# Antibody Fv design against an XRE family transcriptional regulator

The site on this target mixes exposed leucines with threonines, arginines and loop backbone. A binder has to cover the greasy side chains without stranding the polar groups between them, because those groups give up their hydrogen bonds to water when they are buried. The target is an XRE family transcriptional regulator from the Chlorobium/Pelodictyon group, possibly a single domain of it, and the binder is an antibody Fv. All structures and outcomes here are computed predictions, untested by experiment.

Target sequence: MSDIQEIGELLYRRRKTLGLSQQQVASANGISRVTLSRFENGKLPEIGIRKVMAICATLGLELTVKDASPRPTLQELINEREN

Starting Fv: VH: QVQLQQSDAELVKPGASVKISCKASGYTSTNLLLHWVKQKPEQGLEWIGYIISNIGISKYNEKFKGKATLTADKSSSTAYMQLNSLTSEDSAVYFCKMENPQYWGQGTTLTVSS VL: DIVMTQSQKFMSTSLGNRVSVTCKASQNIGNSVAWFQQKPGQSPKTLIYSASTRHSGVPDRFTGSGSGTDFTLTINNVQSEDLAEYFCQQDYELPFTFGGGTKLEIK

Modelled complex:
């Protein structure tokens, strides 16, 4: 489950690992520090995909897409309960 | 396919400086972060630092502050590492490395000889 | 600085066997470990990142496992081309640091 909150957390952790400030990354990508802070904290309701891709590039990350994971079937869930 | 091409081997005298280049080609339009790594026989691998070309920020292993200077030319997709005040301890193979996806340059051998 | 320890400097095995290369971090680093292969006379090649994710083009006989402080690179069905030195690296915090390496011999 990769939602925008999970992406924000990954960018936060990556930025911290690289020893970069929010201001450094935000300035490089044409957004305010406050906007980046809200994105990282999962409190920004919308951000453009081009902005996300640019932030990823700054941090040495790449966005990718994959097929959705299989969900447990109802039978699999019933079997778990009967253990 | 991403390729990192480094400059040729160098043989230099103590006290000199050298500038090693690392040129990216292939899927390089969006990847802006490069690392530099030193390898000596028997001492393994050491991380020197990184540079992010679009913002010009470098971070260094404290051990290499003052020894190494990282720069980049975004227009040519080329990163550079300058090594100053060379001694025999600087003789090593130096690699550039791209992160995510991770690719390594072929290495540049530096020999510092009196 | 985080110390990455590969306690076995040399390992020997036979074709088709399974071998495990270990790496221990001096502190909890979550899954922030990469594994590299360096064949004689070549540059390193990334095998695994984030402890268990194979890099593109890496055969599935290479698997990574572990979290926290103890990490393992497992090579199943060892092939002759697996003759190399294997390094772990932490990318949890600066400065990034490498293990001392494990040289794999194939009989």
């Amino acid at each position: 489950m990769s939602d925008i909150q999970e992406i924000g957390e990954l960018l936060y952790r990556r930025r911290k690992t690289l020893g970069l400030s929010q201001q450094q990354v935000a300035s490089a990508n044409g957004i305010s520090r406050v906007t980046l802070s809200r994105f990282e904290n999962g409190k920004l309701p919308e951000i453009g995909i081009r902005k996300v891709m640019a932030i990823c590039a700054t941090l040495g990350l790449e966005l990718t897409v994959k097929d959705a994971s299989p969900r447990p079937t109802l039978q699999e869930l019933i079997n778990e309960r009967e253990n | 396919q991403v390729q990192l091409q480094q400059s040729d081997a160098e043989l230099v005298k103590p006290g000199a400086s050298v500038k090693i280049s690392c040129k990216a080609s292939g899927y390089t339009s969006t990847n802006l972060l490069l690392h530099w790594v030193k390898q000596k026989p028997e001492q393994g691998l050491e991380w020197i630092g990184y540079i992010i070309s679009n913002i010009g920020i470098s971070k260094y292993n404290e051990k290499f502050k003052g020894k190494a200077t990282l720069t980049a030319d975004k227009s040519s997709s080329t990163a550079y590492m300058q090594l100053n005040s060379l001694t025999s301890e600087d003789s090593a193979v130096y690699f550039c490395k791209m992160e995510n996806p991770q690719y390594w340059g072929q290495g540049t051998t530096l020999t510092v000889s009196s | 600085d985080i110390v990455m320890t590969q306690s076995q400097k040399f390992m020997s095995t036979s074709l088709g066997n399974r071998v495990s290369v270990t790496c221990k971090a001096s502190q909890n680093i979550g899954n922030s470990v990469a594994w590299f292969q360096q064949k004689p006379g070549q540059s390193p090649k990334t095998l695994i990142y984030s402890a268990s994710t194979r890099h593109s083009g890496v055969p599935d006989r290479f698997t990574g496992s572990g979290s926290g402080t103890d990490f393992t690179l497992t090579i199943n069905n060892v092939q002759s081309e697996d003759l190399a030195e294997y390094f772990c690296q932490q990318d949890y915090e600066l400065p990034f640091t490498f293990g001392g390496g494990t040289k794999l011999e194939i009989k």

Numbering is sequential along each chain and follows no antibody scheme. Binder residues are marked VH or VL. At the start, the Fv covers the target's helical R14, T17 and L18, the loop at G19 and L20, and further helical residues Q24, A28 and T58, along with G60 in a second loop. Each candidate is compared with the parent sequence, meaning the best design up to that point.

Candidate 1. VH I57N/K59Q is combined with VL L94T. In the parent sequence, VH I57 rests against target L20 and Q24, VH K59 hydrogen bonds to the backbone of target G19, and VL L94 lies against target L18. Predicted affinity is severely compromised, and the candidate is dropped. VH N57 keeps only target L20, VH Q59 loses the hydrogen bond, and VL T94 just grazes target T17. The Fv shifts, and VH N31 finds hydrogen bonds to target A54 and T58. Stripping nonpolar cover and a backbone bond from the same region probably explains the loss, though no single swap can be blamed.

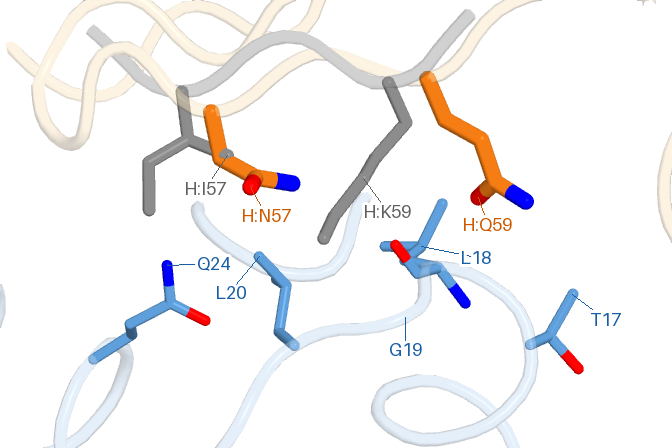
VH I57N/K59Q near target T17, L18, G19, L20 and Q24, with old side chains in gray, new ones in orange and target residues in blue. The close-ups each come from a single predicted structure, whose polar contacts are dashed; the text follows the consensus of the predictions, so the two can differ.

Candidate 2. VH Y50W/P101D changes a tyrosine that lies against target L18 and hydrogen bonds to its backbone, along with a CDR-H3 proline that has no lasting target contact. When these swaps are introduced, the modelled complex is weaker, so neither is kept. VH W50 retains both interactions with target L18 and also reaches target L20, while VH D101 stays off the target. The contacts do not explain the loss, which could come from the larger ring or from removing a proline that shapes the loop.

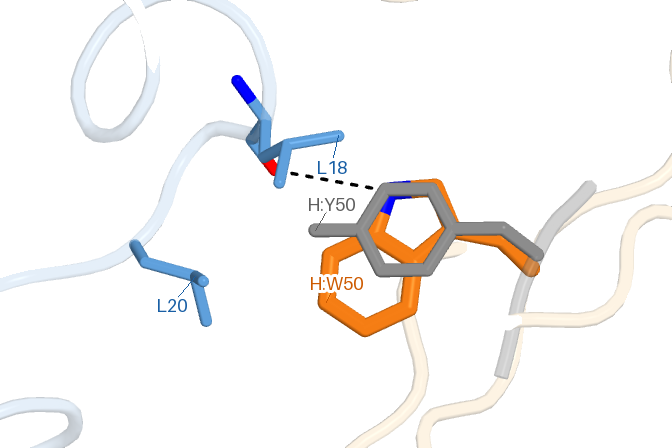
VH Y50W beside target L18 and L20.

Candidate 3. VH L33F replaces a CDR-H1 leucine that sits against target L18 and G60. Binding is expected to increase relative to the parent sequence, and the swap is carried forward. VH F33 keeps both contacts and adds target L59. Nearby, VH N31 gains a hydrogen bond to the backbone of target A57, and VH I55 now meets target L20 and T58. The broad, nonpolar ring probably fills the space between the two target leucines more completely.

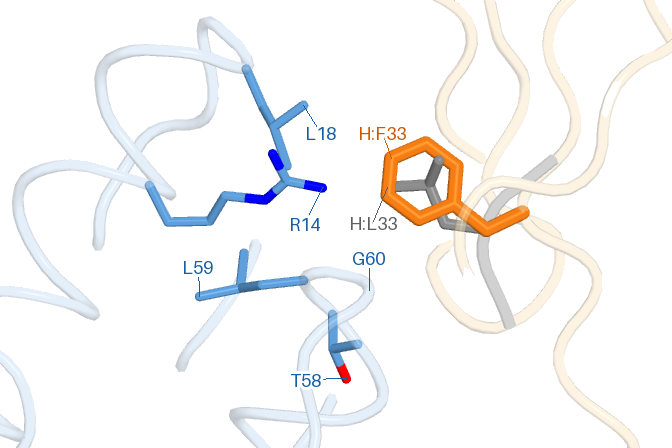
VH L33F among target R14, L18, T58, L59 and G60.

Candidate 4. VH N31F removes the asparagine that hydrogen bonds to the backbone of target A57. The predicted affinity roughly equals that of the parent sequence, which keeps its asparagine. VH F31 leans on target A57 and T58, so the new packing seems to pay for the lost hydrogen bond and no more.

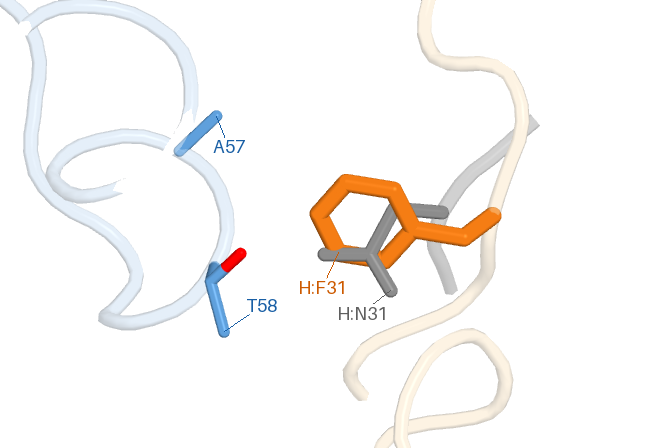
VH N31F next to target A57 and T58.

Candidate 5. VH N31S/I55L is paired with VL F96M. VH N31 bonds to the target A57 backbone, VH I55 touches target L20, A28 and T58, and VL F96 lies against target T17. Affinity is predicted to be compromised, and the parent sequence stands. VH S31 has no persistent contact, VH L55 gives up target A28, and VL M96 only brushes target L18. A hydrogen bond from VH N54 to target T58 also goes. These losses bring little in return and probably add up, but their shares cannot be separated.

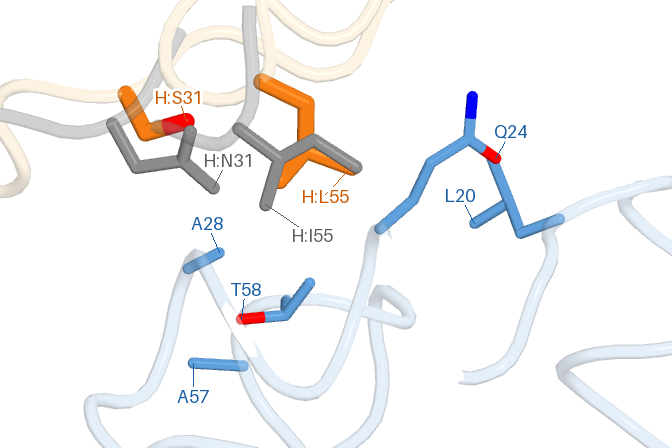
VH N31S/I55L with target L20, Q24, A28, A57 and T58.

Candidate 6. VH I52F enlarges a CDR-H2 residue that only skims target L20 and T58 in the parent sequence. The complex is predicted to be weaker, and the swap is discarded. VH F52 reaches target T58, L59 and G60, but the Fv moves. VH F33 loses target L59, VH N31 loses its bond to target A57, and VH N54 trades target T58 for the A57 backbone. VL Y92 picks up target R13. The new ring appears to compete for surface that VH F33 already covers.

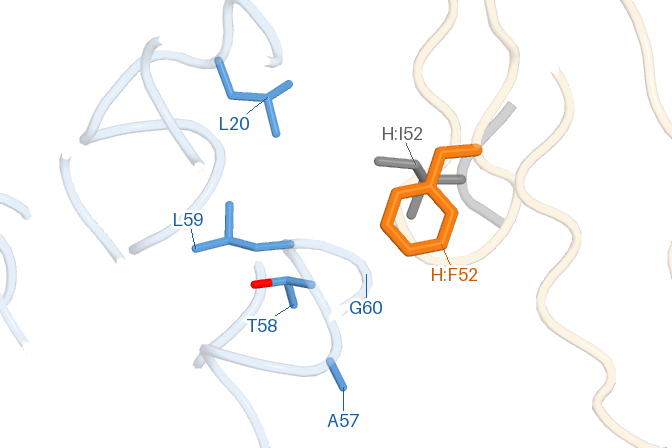
VH I52F among target L20, A57, T58, L59 and G60.

Candidate 7. VL N31S alters a CDR-L1 residue with no regular target contact. Binding is expected to stay about level, and the parent sequence is retained. The serine does not engage the target either, so the interface probably has little stake in which small polar residue sits here.

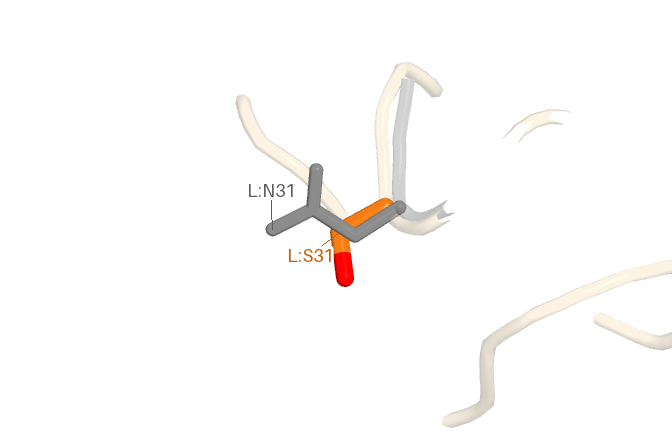
VL N31S, with no target residue near enough to be drawn.

Candidate 8. VH F33Y/Y50F/I52G changes the ring covering target L18, L59 and G60, the tyrosine bonded to the target L18 backbone, and the isoleucine skimming target L20 and T58. The computed affinity trails that of the parent sequence, so the set is dropped. VH Y33 keeps its packing and adds a hydrogen bond to the target T58 backbone. VH F50 still touches target L18 but has no hydroxyl to bond with, and VH G52 makes no stable contact. VH N54 switches to the backbone of target A57 and T58. The missing hydroxyl and the space left by glycine are plausible costs, although this candidate isolates none of the swaps.

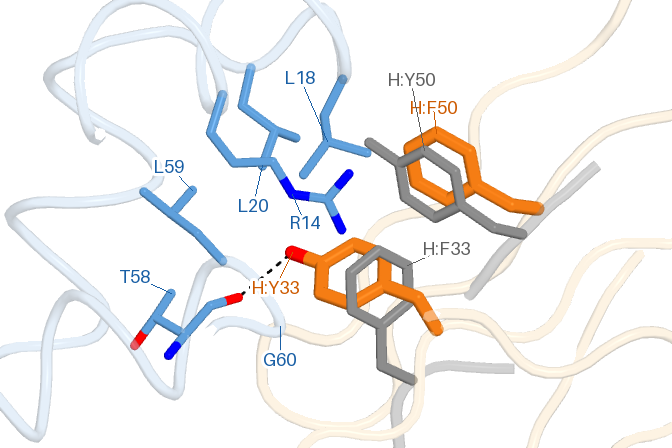
VH F33Y/Y50F with target R14, L18, L20, T58, L59 and G60.

Candidate 9. VL Y92F/L94Q/F96P rewrites CDR-L3, where the VL Y92 backbone hydrogen bonds to target T17, VL L94 covers target L18, and VL F96 rests on target T17. Predicted affinity is heavily compromised, and none of the swaps is kept. VL F92 makes only glancing contact with target T17, and VL P96 is out of touch with the target. VL Q94 stays against target L18 and bonds to the T17 backbone, while VH N54 loses its bond to target T58. Since the bond lost at VL 92 came from the backbone, a change in loop shape, perhaps from the proline, is a likely contributor.

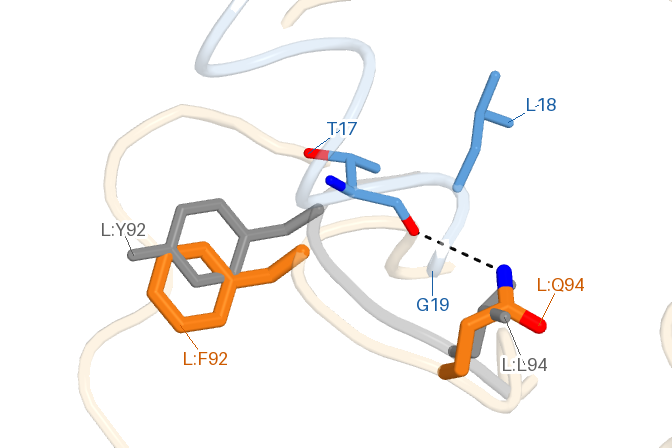
VL Y92F/L94Q near target T17, L18 and G19.

Candidate 10. VH S29G and VL G30R change CDR-H1 and CDR-L1 positions that have no consistent target contact. With both introduced, the modelled complex is tighter, and this becomes the parent sequence. VH G29 remains off the target, and VL R30 sits near target R13, a pairing of positive charges that would normally be unfavorable. The contacts do not account for the gain, and neither swap can be credited alone.

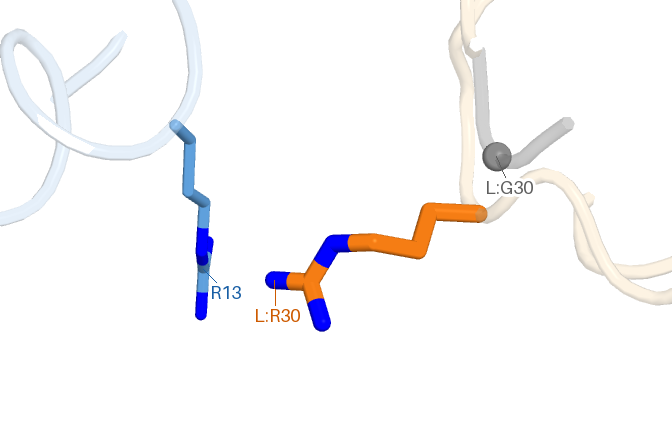
VL G30R near target R13.

Candidate 11. VH E99K comes with VL Y49W/D91W. VH E99 forms a salt bridge with target R14, the framework residue VL Y49 is clear of the target, and VL D91 grazes target T17. Binding is expected to decrease sharply, and the parent sequence is unchanged. VH K99 puts a positive charge beside target R14 and forms a salt bridge with target E80 instead. VL W49 meets target E80 and E82, while VL W91 still only grazes target T17. VH N54, I55 and N100 each lose a contact. Charge reversal is the likeliest cause, though the two tryptophans may share it, and the new contacts near the target's C-terminus do not compensate.

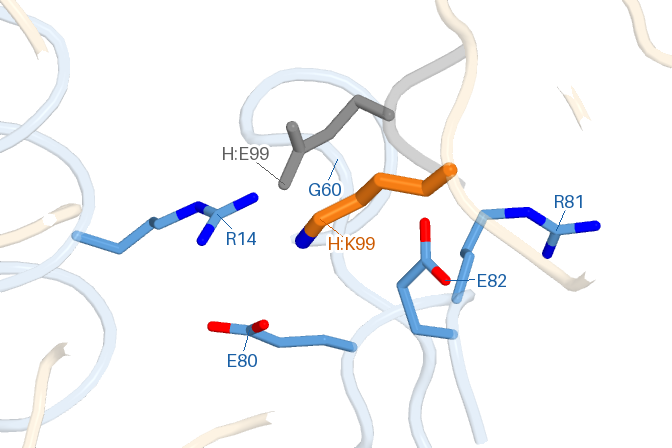
VH E99K with target R14, G60, E80, R81 and E82.

Candidate 12. VH I55L/N100L is combined with VL H55N. VH I55 touches target L20, A28 and T58, VH N100 touches target G60, and VL H55 has no sustained contact. The predicted affinity about equals that of the parent sequence, which stays in place. VH L100 extends along target G60, L61 and E62, but VH L55 gives up target A28 and VH N54 loses its bond to target T58. VL N55 remains off the target. The gains in CDR-H3 and losses in CDR-H2 may simply cancel.

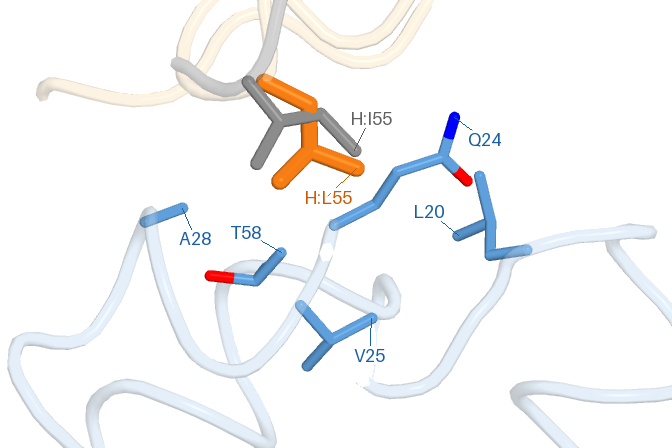
VH I55L among target L20, Q24, V25, A28 and T58.

Candidate 13. VH F33Y, now alone, adds a hydroxyl to the ring covering target L18, L59 and G60. Computed affinity is compromised, so phenylalanine stays. VH Y33 touches the same residues, but the hydrogen bond it makes in candidate 8 is absent. VH I55 loses target T58, while VH K59 gains packing with target G19 and VH N100 bonds to the target L61 backbone. The hydroxyl probably costs more to bury here than it returns, which may also contribute to the result for candidate 8.

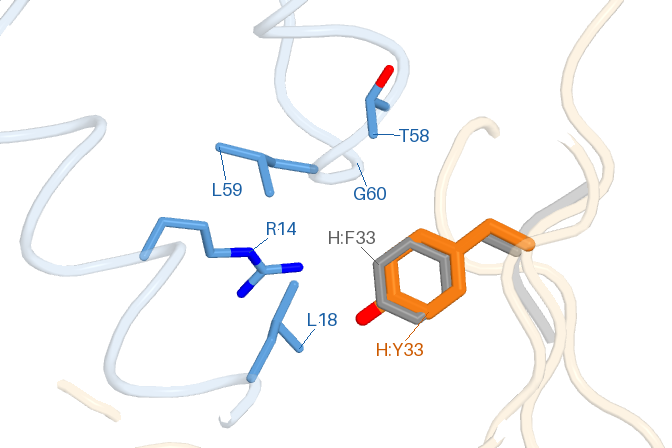
VH F33Y among target R14, L18, T58, L59 and G60.

Candidate 14. VH E99D/Y103N and VL S56Y shorten the acid paired with target R14 and change two residues that stay off the target. The modelled complex is essentially no different in strength, and the swaps are not adopted. VH D99 keeps the salt bridge, and VH N103 and VL Y56 find no lasting partner. VL R30 now lies against target R13, while VH N100 leaves target G60. Taken with candidate 11, this suggests that charge matters more than length at VH 99.

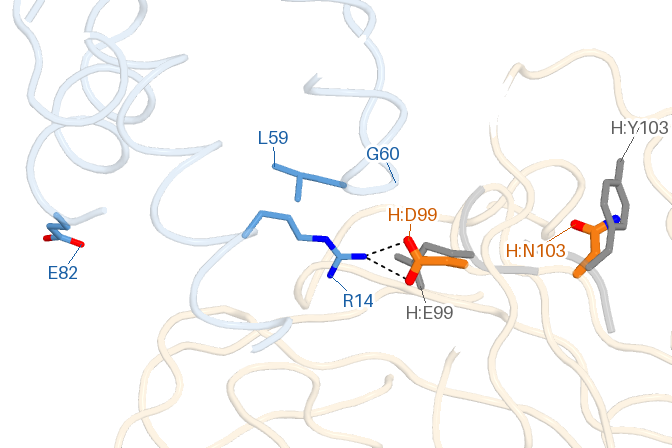
VH E99D/Y103N with target R14, L59, G60 and E82.

Candidate 15. VH N54K/I55L/N100L replaces the asparagine bonded to target T58, the isoleucine touching target L20, A28 and T58, and the asparagine against target G60. Binding is expected to increase, and all three swaps enter the parent sequence. The leucines make the same contacts as in candidate 12. VH K54 lies against target A28, which VH L55 vacates, and hydrogen bonds to target N29 and T58. The lysine thus appears to repair both losses seen in candidate 12, making it the probable source of the difference. It is never tested alone, however, and that candidate also carries VL H55N.

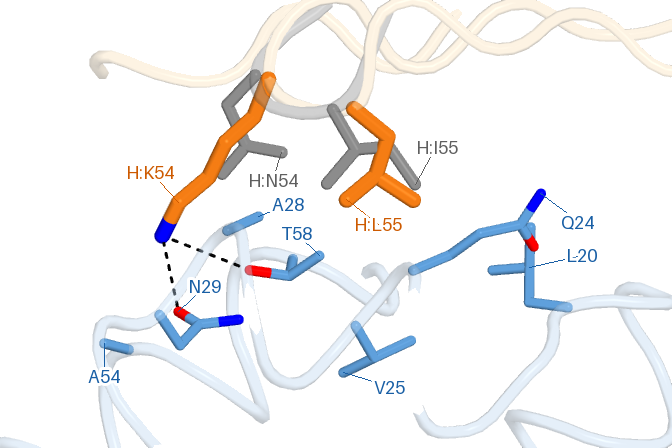
VH N54K/I55L with target L20, Q24, V25, A28, N29, A54 and T58.

Candidate 16. VL D91A removes a CDR-L3 acid in marginal contact with target R14 and T17. The predicted affinity is about equal to that of the parent sequence, so the aspartate is kept. VL A91 only brushes target T17. The aspartate probably adds little because VH E99 already pairs with target R14.

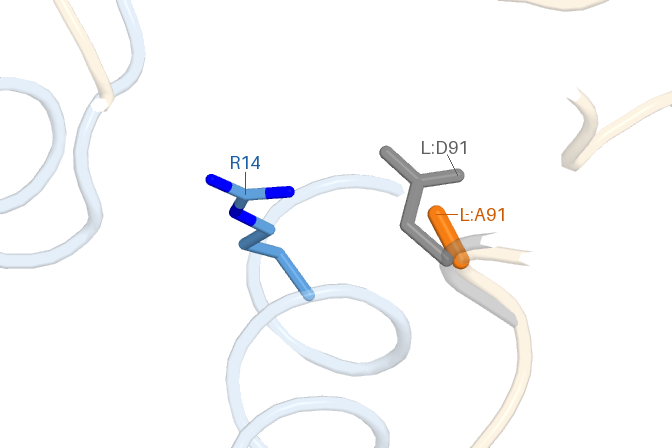
VL D91A near target R14.

The best design overall is candidate 15, which differs from the start by VH S29G/L33F/N54K/I55L/N100L and VL G30R. It is predicted to bind far better than the starting Fv, and its interface is modelled with confidence.

Final Fv: VH: QVQLQQSDAELVKPGASVKISCKASGYTGTNLFLHWVKQKPEQGLEWIGYIISKLGISKYNEKFKGKATLTADKSSSTAYMQLNSLTSEDSAVYFCKMELPQYWGQGTTLTVSS VL: DIVMTQSQKFMSTSLGNRVSVTCKASQNIRNSVAWFQQKPGQSPKTLIYSASTRHSGVPDRFTGSGSGTDFTLTINNVQSEDLAEYFCQQDYELPFTFGGGTKLEIK

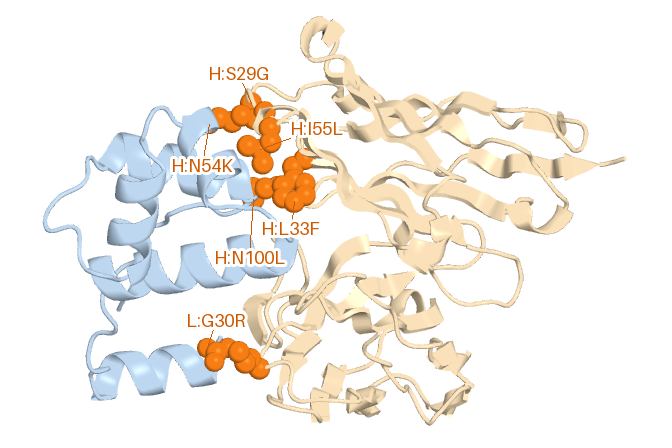
The whole final complex, with the target in pale blue, the binder in pale orange and side chains that differ from the start as orange spheres.

For this target, the predictions favor nonpolar cover over its leucines, edged by hydrogen bonds. Phenylalanine at VH 33 spans target L18, L59 and G60 and is preferred to leucine or tyrosine. VL L94 and F96 cover target L18 and T17, VH L55 and I57 cover target L20, and VH L100 runs along target G60 to E62. The favored designs keep hydrogen bonds from VH Y50 and K59 to the target L18 and G19 backbone, and from the VL Y92 backbone to target T17. VH 99 suits an acid of either length facing target R14. VH 54 suits a long hydrogen bond donor that reaches target N29 and T58, at least alongside the two new leucines, and VH 31 accepts either an asparagine that bonds or a ring that packs.

The predictions disfavor a large ring at VH 52 and a hydroxyl on the VH 33 ring. On the less direct evidence of combined swaps, they also argue against a positive charge at VH 99, polar residues at VH 57 and VL 94, and replacing the rings at VH 50 and VL 96. Extra contacts are not enough to earn a predicted gain, especially when they displace existing ones.